Q: The target is a bacterial protein related to the DNA repair protein MmcB, and the binder is a nanobody.

Target sequence: MSDTTQSEPFGVAAQITRGVQRFMLQAGLVSLTEVILPDGHRADIMALDKKGQITIVEVKSSLADFRSDQKWHAYKDFCDLLFFAVADGFPDEVIPAECGLLRADAYQAIILRAPTASPPLAASRRKSLVTRFGRLAAQRLQLLNDPGCSGILRDLPNPVN

Starting nanobody: ELQLVESGGGLVQAGGSLTVSCAASGRPLSLYGVAWSRQAPGKERELVAGIEATGRIYYADTVKGRFTISRDNAKNTLYLQMNSLKPEDTAMYYCAATFPGGVRNIELFVYWGQGTQVTVSG

The two are predicted to dock like this:
Amino acid sequence: MSDTTQSEPFGVAAQITRGVQRFMLQAGLVSLTEVILPDGHRADIMALDKKGQITIVEVKSSLADFRSDQKWHAYKDFCDLLFFAVADGFPDEVIPAECGLLRADAYQAIILRAPTASPPLAASRRKSLVTRFGRLAAQRLQLLNDPGCSGILRDLPNPVN
Amino acid sequence: ELQLVESGGGLVQAGGSLTVSCAASGRPLSLYGVAWSRQAPGKERELVAGIEATGRIYYADTVKGRFTISRDNAKNTLYLQMNSLKPEDTAMYYCAATFPGGVRNIELFVYWGQGTQVTVSG
């Protein structure tokens, strides 16, 4: 029985992602990866608690990855809490002080710094984001269980500009 | 699901001491930022003290030097030791928690107990 439940994902970014999602689940949150936000940006991880508090976590596998990515400030409009997640050995001091910091490996994460206070999301934006989260989760689950639906989704009508 | 239950409130004379406790169940309290808040009659709920998931402790200026917050992870319990109590400390005291652990913004707290009354006379 060479079960792979203990094996690590490819790449540092995927390892960090798994550890963060496991940590979130232990604390009673659910999460999705690669969530497209209303402004078109893609959040690495979006997590949701039972009352609709929204956390975005941006995964940085290296200093070069962090330095080349300027999109993180846009995520603040779509979450209550914004974290970066990094592996052991990442230079913590380069992460913006207003953002939280997680340290993770493929199995777990710990909070190194909480984000500073920010205004909560407006109720209408919260409702829209929670709805988006649920629709995406349902679509992904259906595709996982019935890959044949991929053709139906591709063929759905799109509005003409 | 994380549940929080406060106890230990009561009547105490000014200058006295009291400890309130918050028993957590359902999930380990160590995964959360935790805090005590209070609400006096006719006033808004205010943060009193907190422990971030990182272990950093914060106190409101009105209680600094008099109150001590602590957490016992083995007992899954949060404490507030209140010394040199004043009539102005009279309030309902609430235990609160938030994931992912920020404790300086009361608006981010998701989990709340029902409170324990502390009344300081004289």

How does this design sit on the target?

A: All structures and binding outcomes here are computed predictions, not measurements. Numbering is sequential along each chain, with no antibody scheme.

The binder's CDR1 lies against the end of a target helix, at Gln26 and Ala27, while CDR2 meets the target strand carrying Ile111 and Leu112. In CDR3, Phe99 rests on a hydrophobic target patch formed by Phe23, Met24, Ala27 and Leu29, and the loop's far end runs along target Asp49 to Gln53. Framework Glu1 forms a salt bridge with target Lys50.

Q: The first step makes Pro100Gly, Arg104Asp and Asn105Asp in CDR3. Pro100 touches target Leu81 and Phe83, Arg104 has no lasting contact, and Asn105 meets target Ala117 and hydrogen-bonds to the Ser118 backbone. Do these edits affect binding?

A: They seem to: predicted binding weakens, and no reliable pose emerges. The shift toward negative charge or a looser loop could be responsible, but the edits can't be separated.

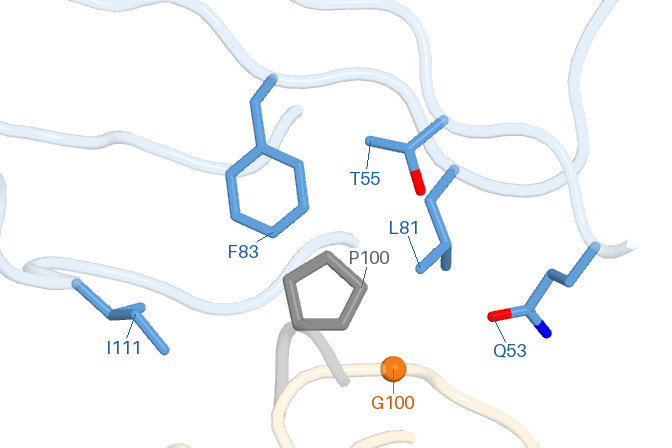
Pro100Gly near target Leu81 and Phe83, with the old side chain gray, the new residue orange and target residues blue. Throughout, dashed lines are the polar contacts of just the one model drawn; some don't hold up in repeat predictions, and the text doesn't count them.

Q: Val110, in CDR3, lies against target Asp49, Lys51 and Gln53, and its backbone hydrogen-bonds to Lys51. What does Val110Thr do?

A: It greatly strengthens predicted binding, and this variant becomes the current lead. Thr110 hydrogen-bonds to target Asp49 and touches Lys50 and Lys51. Binder Leu31 also gains target Phe23, though some CDR3 contacts drop away. Threonine keeps valine's branched shape but swaps a methyl for a hydroxyl, which probably suits this charged surface better.

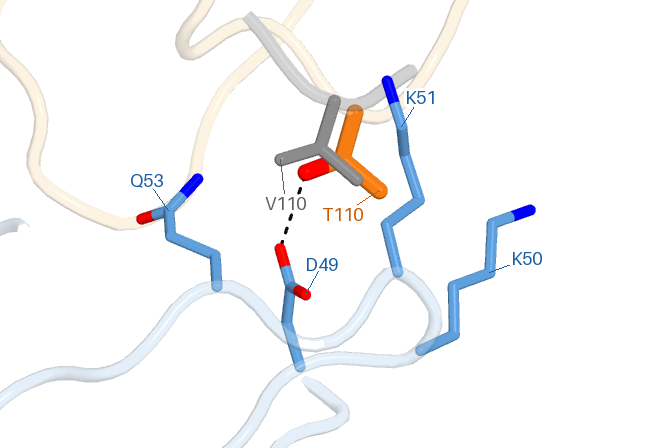
Val110Thr beside target Asp49, Lys50, Lys51 and Gln53.

Q: Tyr32 in CDR1 hydrogen-bonds to the target's Ala27 backbone, Ile57 in CDR2 has no stable contact, and the backbone of Leu108 in CDR3 bonds to target Gln53. Is Tyr32Phe with Ile57Thr and Leu108Arg predicted to improve on the current lead?

A: No, it is a step backward. Arg108 bonds to target Gln53 and Thr57 stays uninvolved. Phe32 still touches target Ala27 but lacks the hydroxyl for the hydrogen bond, which may account for some of the loss.

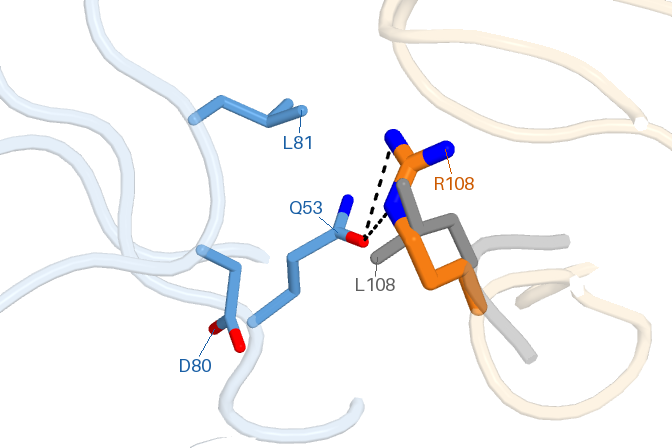
Leu108Arg with target Gln53, Asp80 and Leu81.

Q: Arg27 in CDR1 hydrogen-bonds to the target's Gln26 backbone and leans on its Ala27. Tell me whether Arg27Asn affects binding.

A: It seems to: modelled binding weakens sharply, with no dependable pose. Asparagine may be too short to reach the helix end, and it lacks the positive charge that a helix's C-terminus tends to favor.

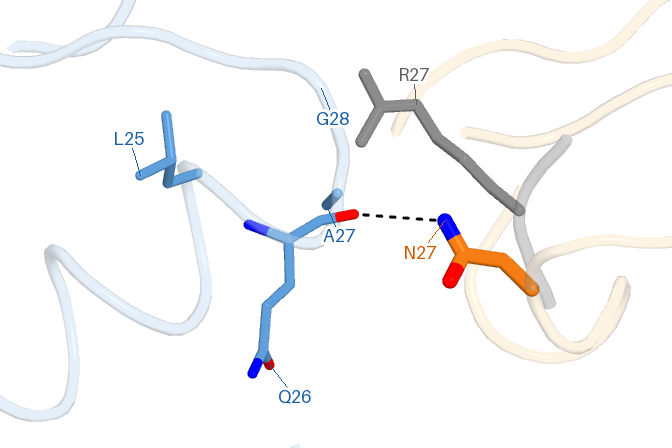
Arg27Asn near target Gln26, Ala27 and Gly28.

Q: The backbone of Phe109 in CDR3 hydrogen-bonds to target Lys51. What does Phe109His do?

A: It weakens predicted binding. The nanobody sits differently, and His109 holds no consistent contact. Since the old bond uses the backbone, the side chain may matter indirectly, by supporting the loop's shape.

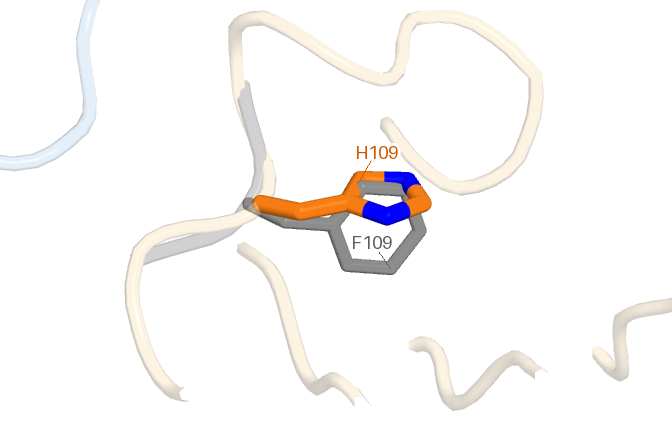
Phe109His, with the old binder laid onto the new pose.

Q: In CDR3, Glu107 grazes target Pro120, Leu108 has its backbone bond to target Gln53, and Tyr111 rests on target Lys50. Are Glu107Leu, Leu108Lys and Tyr111Trp together a predicted improvement?

A: No, a large setback. There is no trustworthy pose, so contacts can't show whether the changed charge or the bigger ring is to blame.

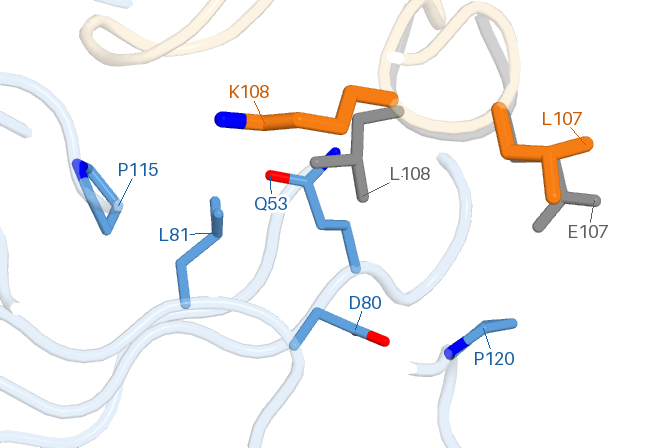
Leu108Lys and Glu107Leu laid onto the earlier pose, near target Gln53, Asp80 and Pro120.

Q: The next step combines Thr98Asn, Glu107Asp and Leu108Arg in CDR3. Thr98 only brushes target Gln53, and the other two sit as before. Does binding change?

A: Apparently: it is predicted to weaken. Asn98 and Asp107 make no regular contact, and Arg108 bonds to the target's Ser118 backbone instead of Gln53. The binder's Phe99 backbone picks up Gln53, and Pro100 reaches target Pro115. This mix of gains and losses offers no clear explanation.

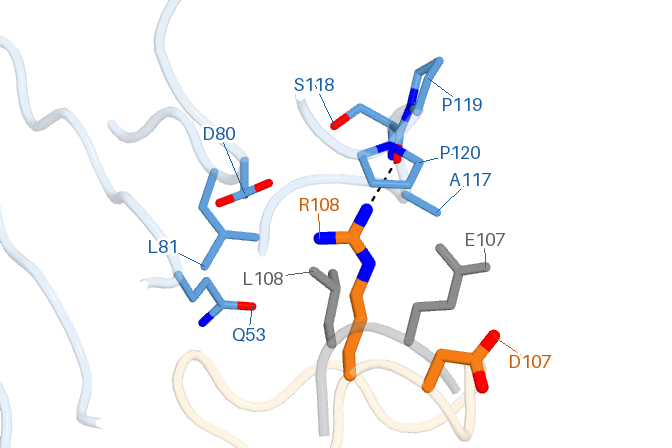
Leu108Arg and Glu107Asp with target Gln53, Ser118 and Pro120.

Q: In CDR2, Ala53 grazes target Ile111, and Thr54 skims target Ile111 to Ala114. What do Ala53Val and Thr54Trp do, along with Glu107Ile beside target Pro120?

A: They greatly weaken computed binding and leave the pose uncertain. Bulkier CDR2 residues may crowd the target strand, though losing Glu107 could also matter.

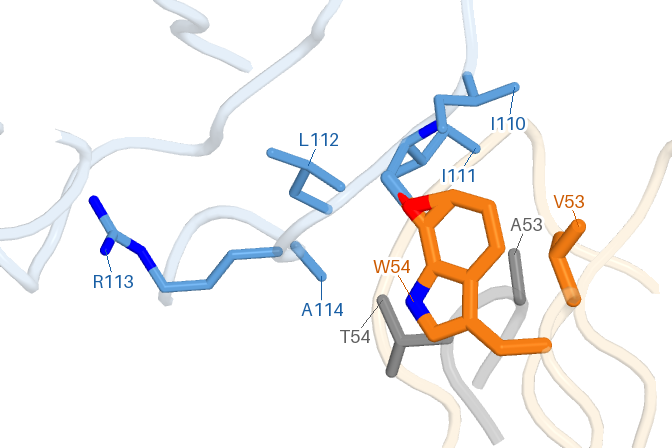
Thr54Trp and Ala53Val beside target Ile111 to Ala114.

Q: Phe99 covers target Phe23, Met24, Ala27 and Leu29. Is Phe99Ile predicted to beat the current lead?

A: No, it falls far behind. Ile99 keeps target Ala27 and Leu29 but loses Phe23 and Met24, and binder Leu31 loses Phe23 too. Being hydrophobic seems insufficient here: the broad ring probably spans a patch that isoleucine cannot.

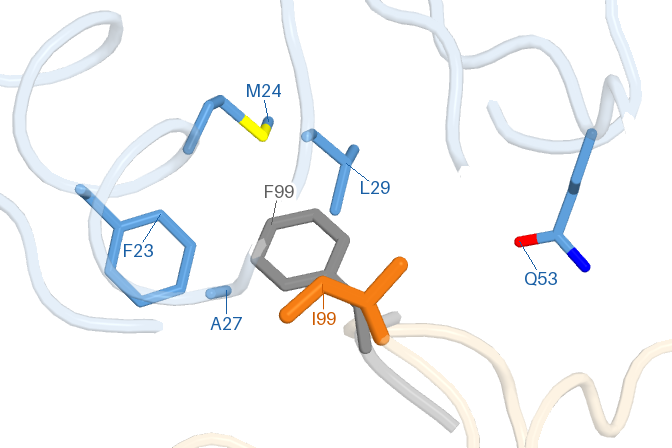
Phe99Ile with target Phe23, Met24, Ala27 and Leu29.

Q: Val34 in CDR1 has no stable contact, Thr54 skims the target strand, and Pro100 touches target Phe83. Tell me whether Val34Thr, Thr54Asp and Pro100Gly affect binding.

A: They seem to: predicted binding improves, and all three join Thr110 in the current lead. Asp54 lies against target Arg113 and Ala114 and hydrogen-bonds to the Ala114 backbone. Binder Arg56 bonds to that backbone too, while Glu52 and Ala53 settle on target Ala114 and Ile111, respectively. Gly100 makes only faint contacts, Thr34 stays uninvolved, and Leu31 loses target Gln26.

Aspartate may suit the positive Arg113, and glycine may give CDR2 room to close in, but no edit earns the credit alone. Pro100Gly also appears in the first step's weaker variant, so context seems to matter.

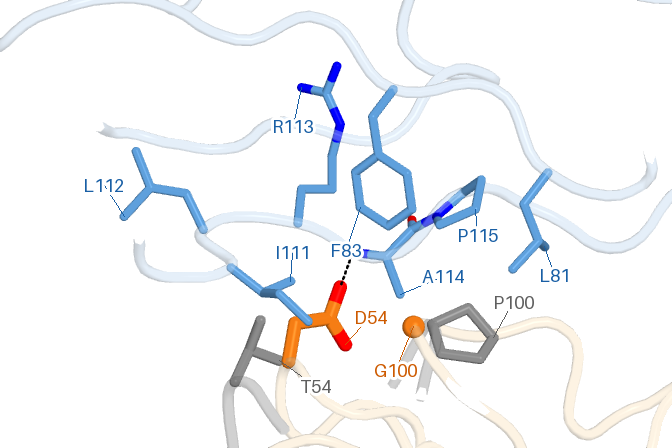
Thr54Asp and Pro100Gly with target Phe83, Ile111, Arg113 and Ala114.

Q: In CDR3, Gly102 brushes target Leu81, Pro115 and Ala117. Asn105 bonds to the target's Ser118 backbone and touches its Pro120, and Phe109 has its backbone bond to target Lys51. What do Gly102Asn, Asn105Ile and Phe109Ile do?

A: Nothing notable: predicted binding holds steady, and the current lead stays. Asn102 meets target Leu81, Ile105 rests on target Ala117 and Pro120, and Ile109 keeps the backbone bond. The added packing may offset the loss of the Ser118 bond and a few contacts elsewhere.

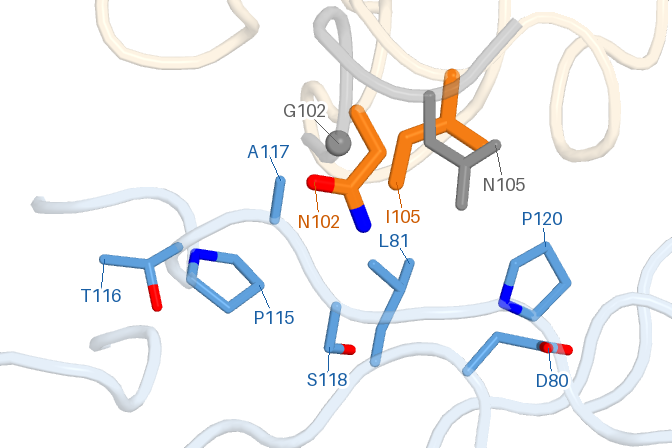
Asn105Ile and Gly102Asn with target Leu81, Ala117 and Pro120.

Q: Glu52 touches target Ala114, Asp54 bonds to its backbone, and Gly100 lies lightly by target Phe83 and Ile111. Is Glu52Tyr with Asp54Met and Gly100Val expected to be an improvement?

A: No, it is much worse, and the pose is unresolved. Each edit adds bulk, and methionine can't replace aspartate's hydrogen bonding, so crowding and lost polarity are both plausible.

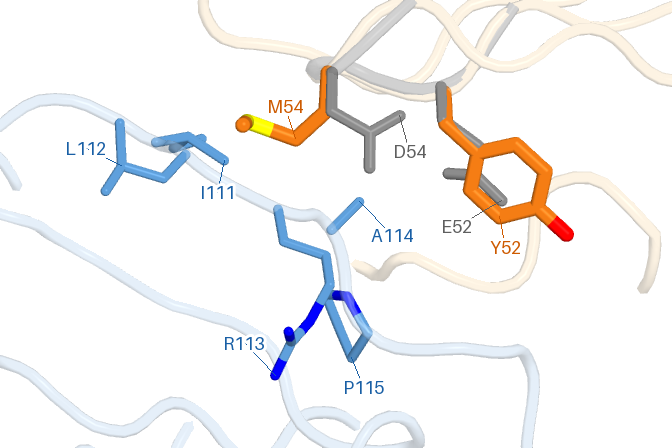
Asp54Met and Glu52Tyr laid onto the earlier pose, near target Arg113 and Ala114.

Q: Arg27 now touches target Ala27 and Gly28 while bonding to the Gln26 backbone. Does Arg27His affect binding?

A: It appears to: modelled binding weakens. His27 keeps the hydrogen bond but loses the packing. Taken with the asparagine result, this suggests that arginine's reach or charge matters.

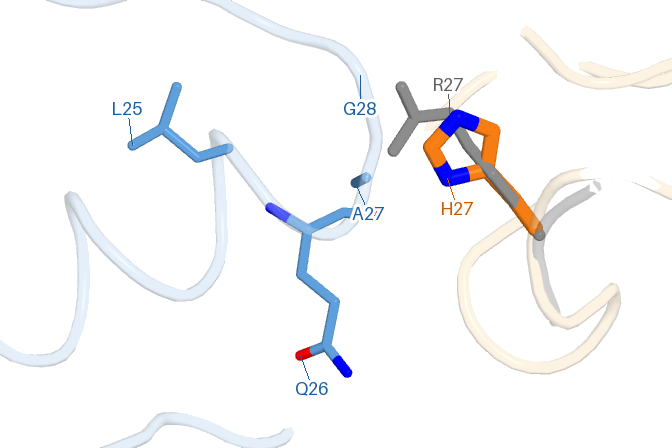
Arg27His near target Gln26, Ala27 and Gly28.

Q: Asp54 holds target Arg113 and Ala114, Gly100 grazes target Phe83 and Ile111, and Asn105 bonds to target Ser118. What do Asp54Thr, Gly100Ala and Asn105Asp do?

A: They weaken predicted binding severely. Thr54 shifts to target Ile111 and Leu112, Ala100 presses on target Phe83 and Ile111, and Asp105 touches target Ala117 without the Ser118 bond. Binder Glu52, Ala53 and Arg56 all lose contacts, so a loosened CDR2 is a likely contributor.

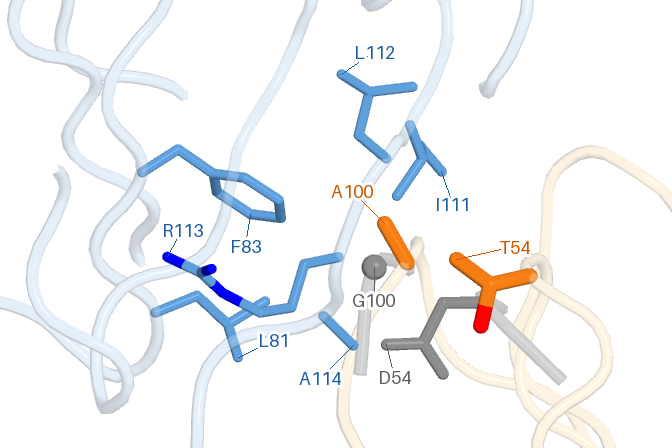
Asp54Thr and Gly100Ala with target Phe83, Ile111, Leu112 and Ala114.

Q: Gly100 only just reaches target Phe83, Ile111, Ala114 and Pro115. Is Gly100Gln alone predicted to improve on the current lead?

A: No, it is a long step backward. Gln100 lies against target Phe83 and Ile111, but Ala53 loses its packing with target Ile111, and Asp54 with target Ala114. A side chain here seems to prop CDR2 away, costing more than its own contacts supply.

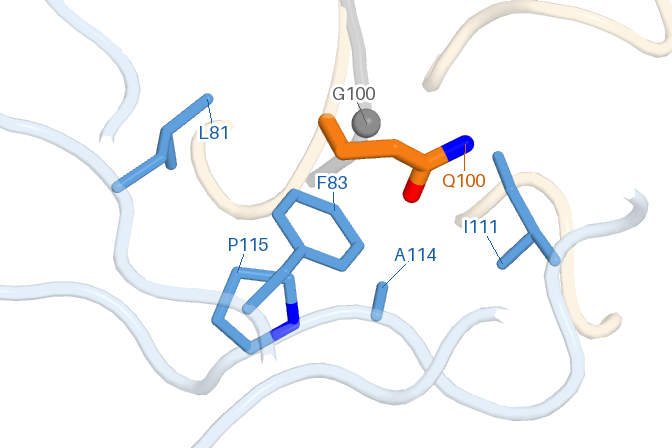
Gly100Gln with target Phe83, Ile111 and Ala114.

Q: Asp54 and Asn105 bond to the target backbone at Ala114 and Ser118, respectively. Leu108 touches target Asp80 and Pro120 besides bonding to Gln53. Tell me whether Asp54Thr, Asn105Arg and Leu108Arg affect binding.

A: They seem to: computed binding weakens. Both arginines bond to the target's Ser118 backbone, and Arg108 forms a salt bridge with target Asp80 but gives up Gln53. Thr54 again moves to target Ile111 and Leu112, and its CDR2 neighbors lose their contacts even with Gly100 present. Those losses probably outweigh the salt bridge.

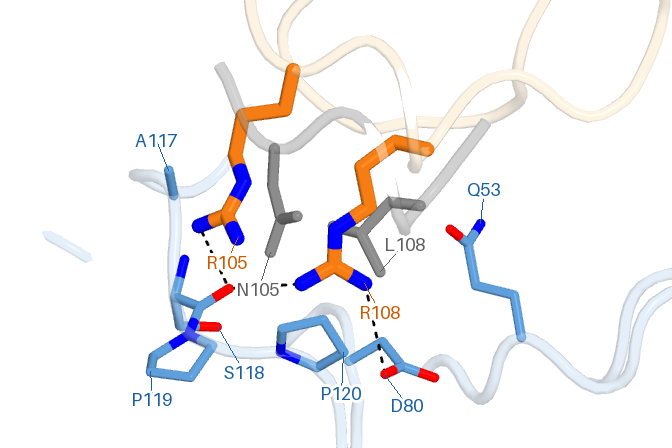
Leu108Arg and Asn105Arg with target Asp80, Ala117 and Ser118.

Q: Which design comes out best overall?

A: The one carrying Val34Thr, Thr54Asp, Pro100Gly and Val110Thr. It is predicted to bind far better than the start, with a confidently modelled interface.

Its sequence: ELQLVESGGGLVQAGGSLTVSCAASGRPLSLYGTAWSRQAPGKERELVAGIEADGRIYYADTVKGRFTISRDNAKNTLYLQMNSLKPEDTAMYYCAATFGGGVRNIELFTYWGQGTQVTVSG

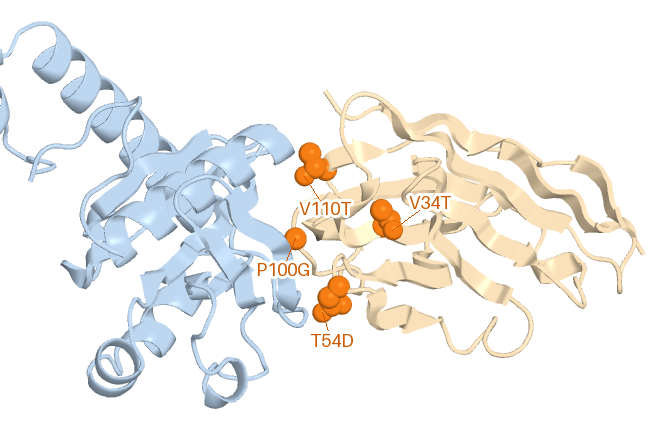
The final complex, with the target pale blue, the binder pale orange and side chains that differ from the start as orange spheres.

Q: What does this target want from a binder?

A: The predictions favor a broad aromatic ring at binder position 99, over the target's Phe23 and Met24, and a small hydroxyl-bearing residue at 110, facing target Asp49. At the helix end they favor the binder's long, positive Arg27, and probably the Tyr32 hydroxyl. They also favor Asp54 together with Gly100, a pairing that appears to let CDR2 settle against target Ile111 to Ala114. Binder position 109 seems to prefer a hydrophobic side chain.

They argue against shortening Arg27, replacing the Phe99 ring or filling the space at position 100. Bulky CDR2 residues and positive charge at 108 also fare poorly, though only combined edits test them. An extra contact is not expected to help if it pulls a neighboring loop off the target.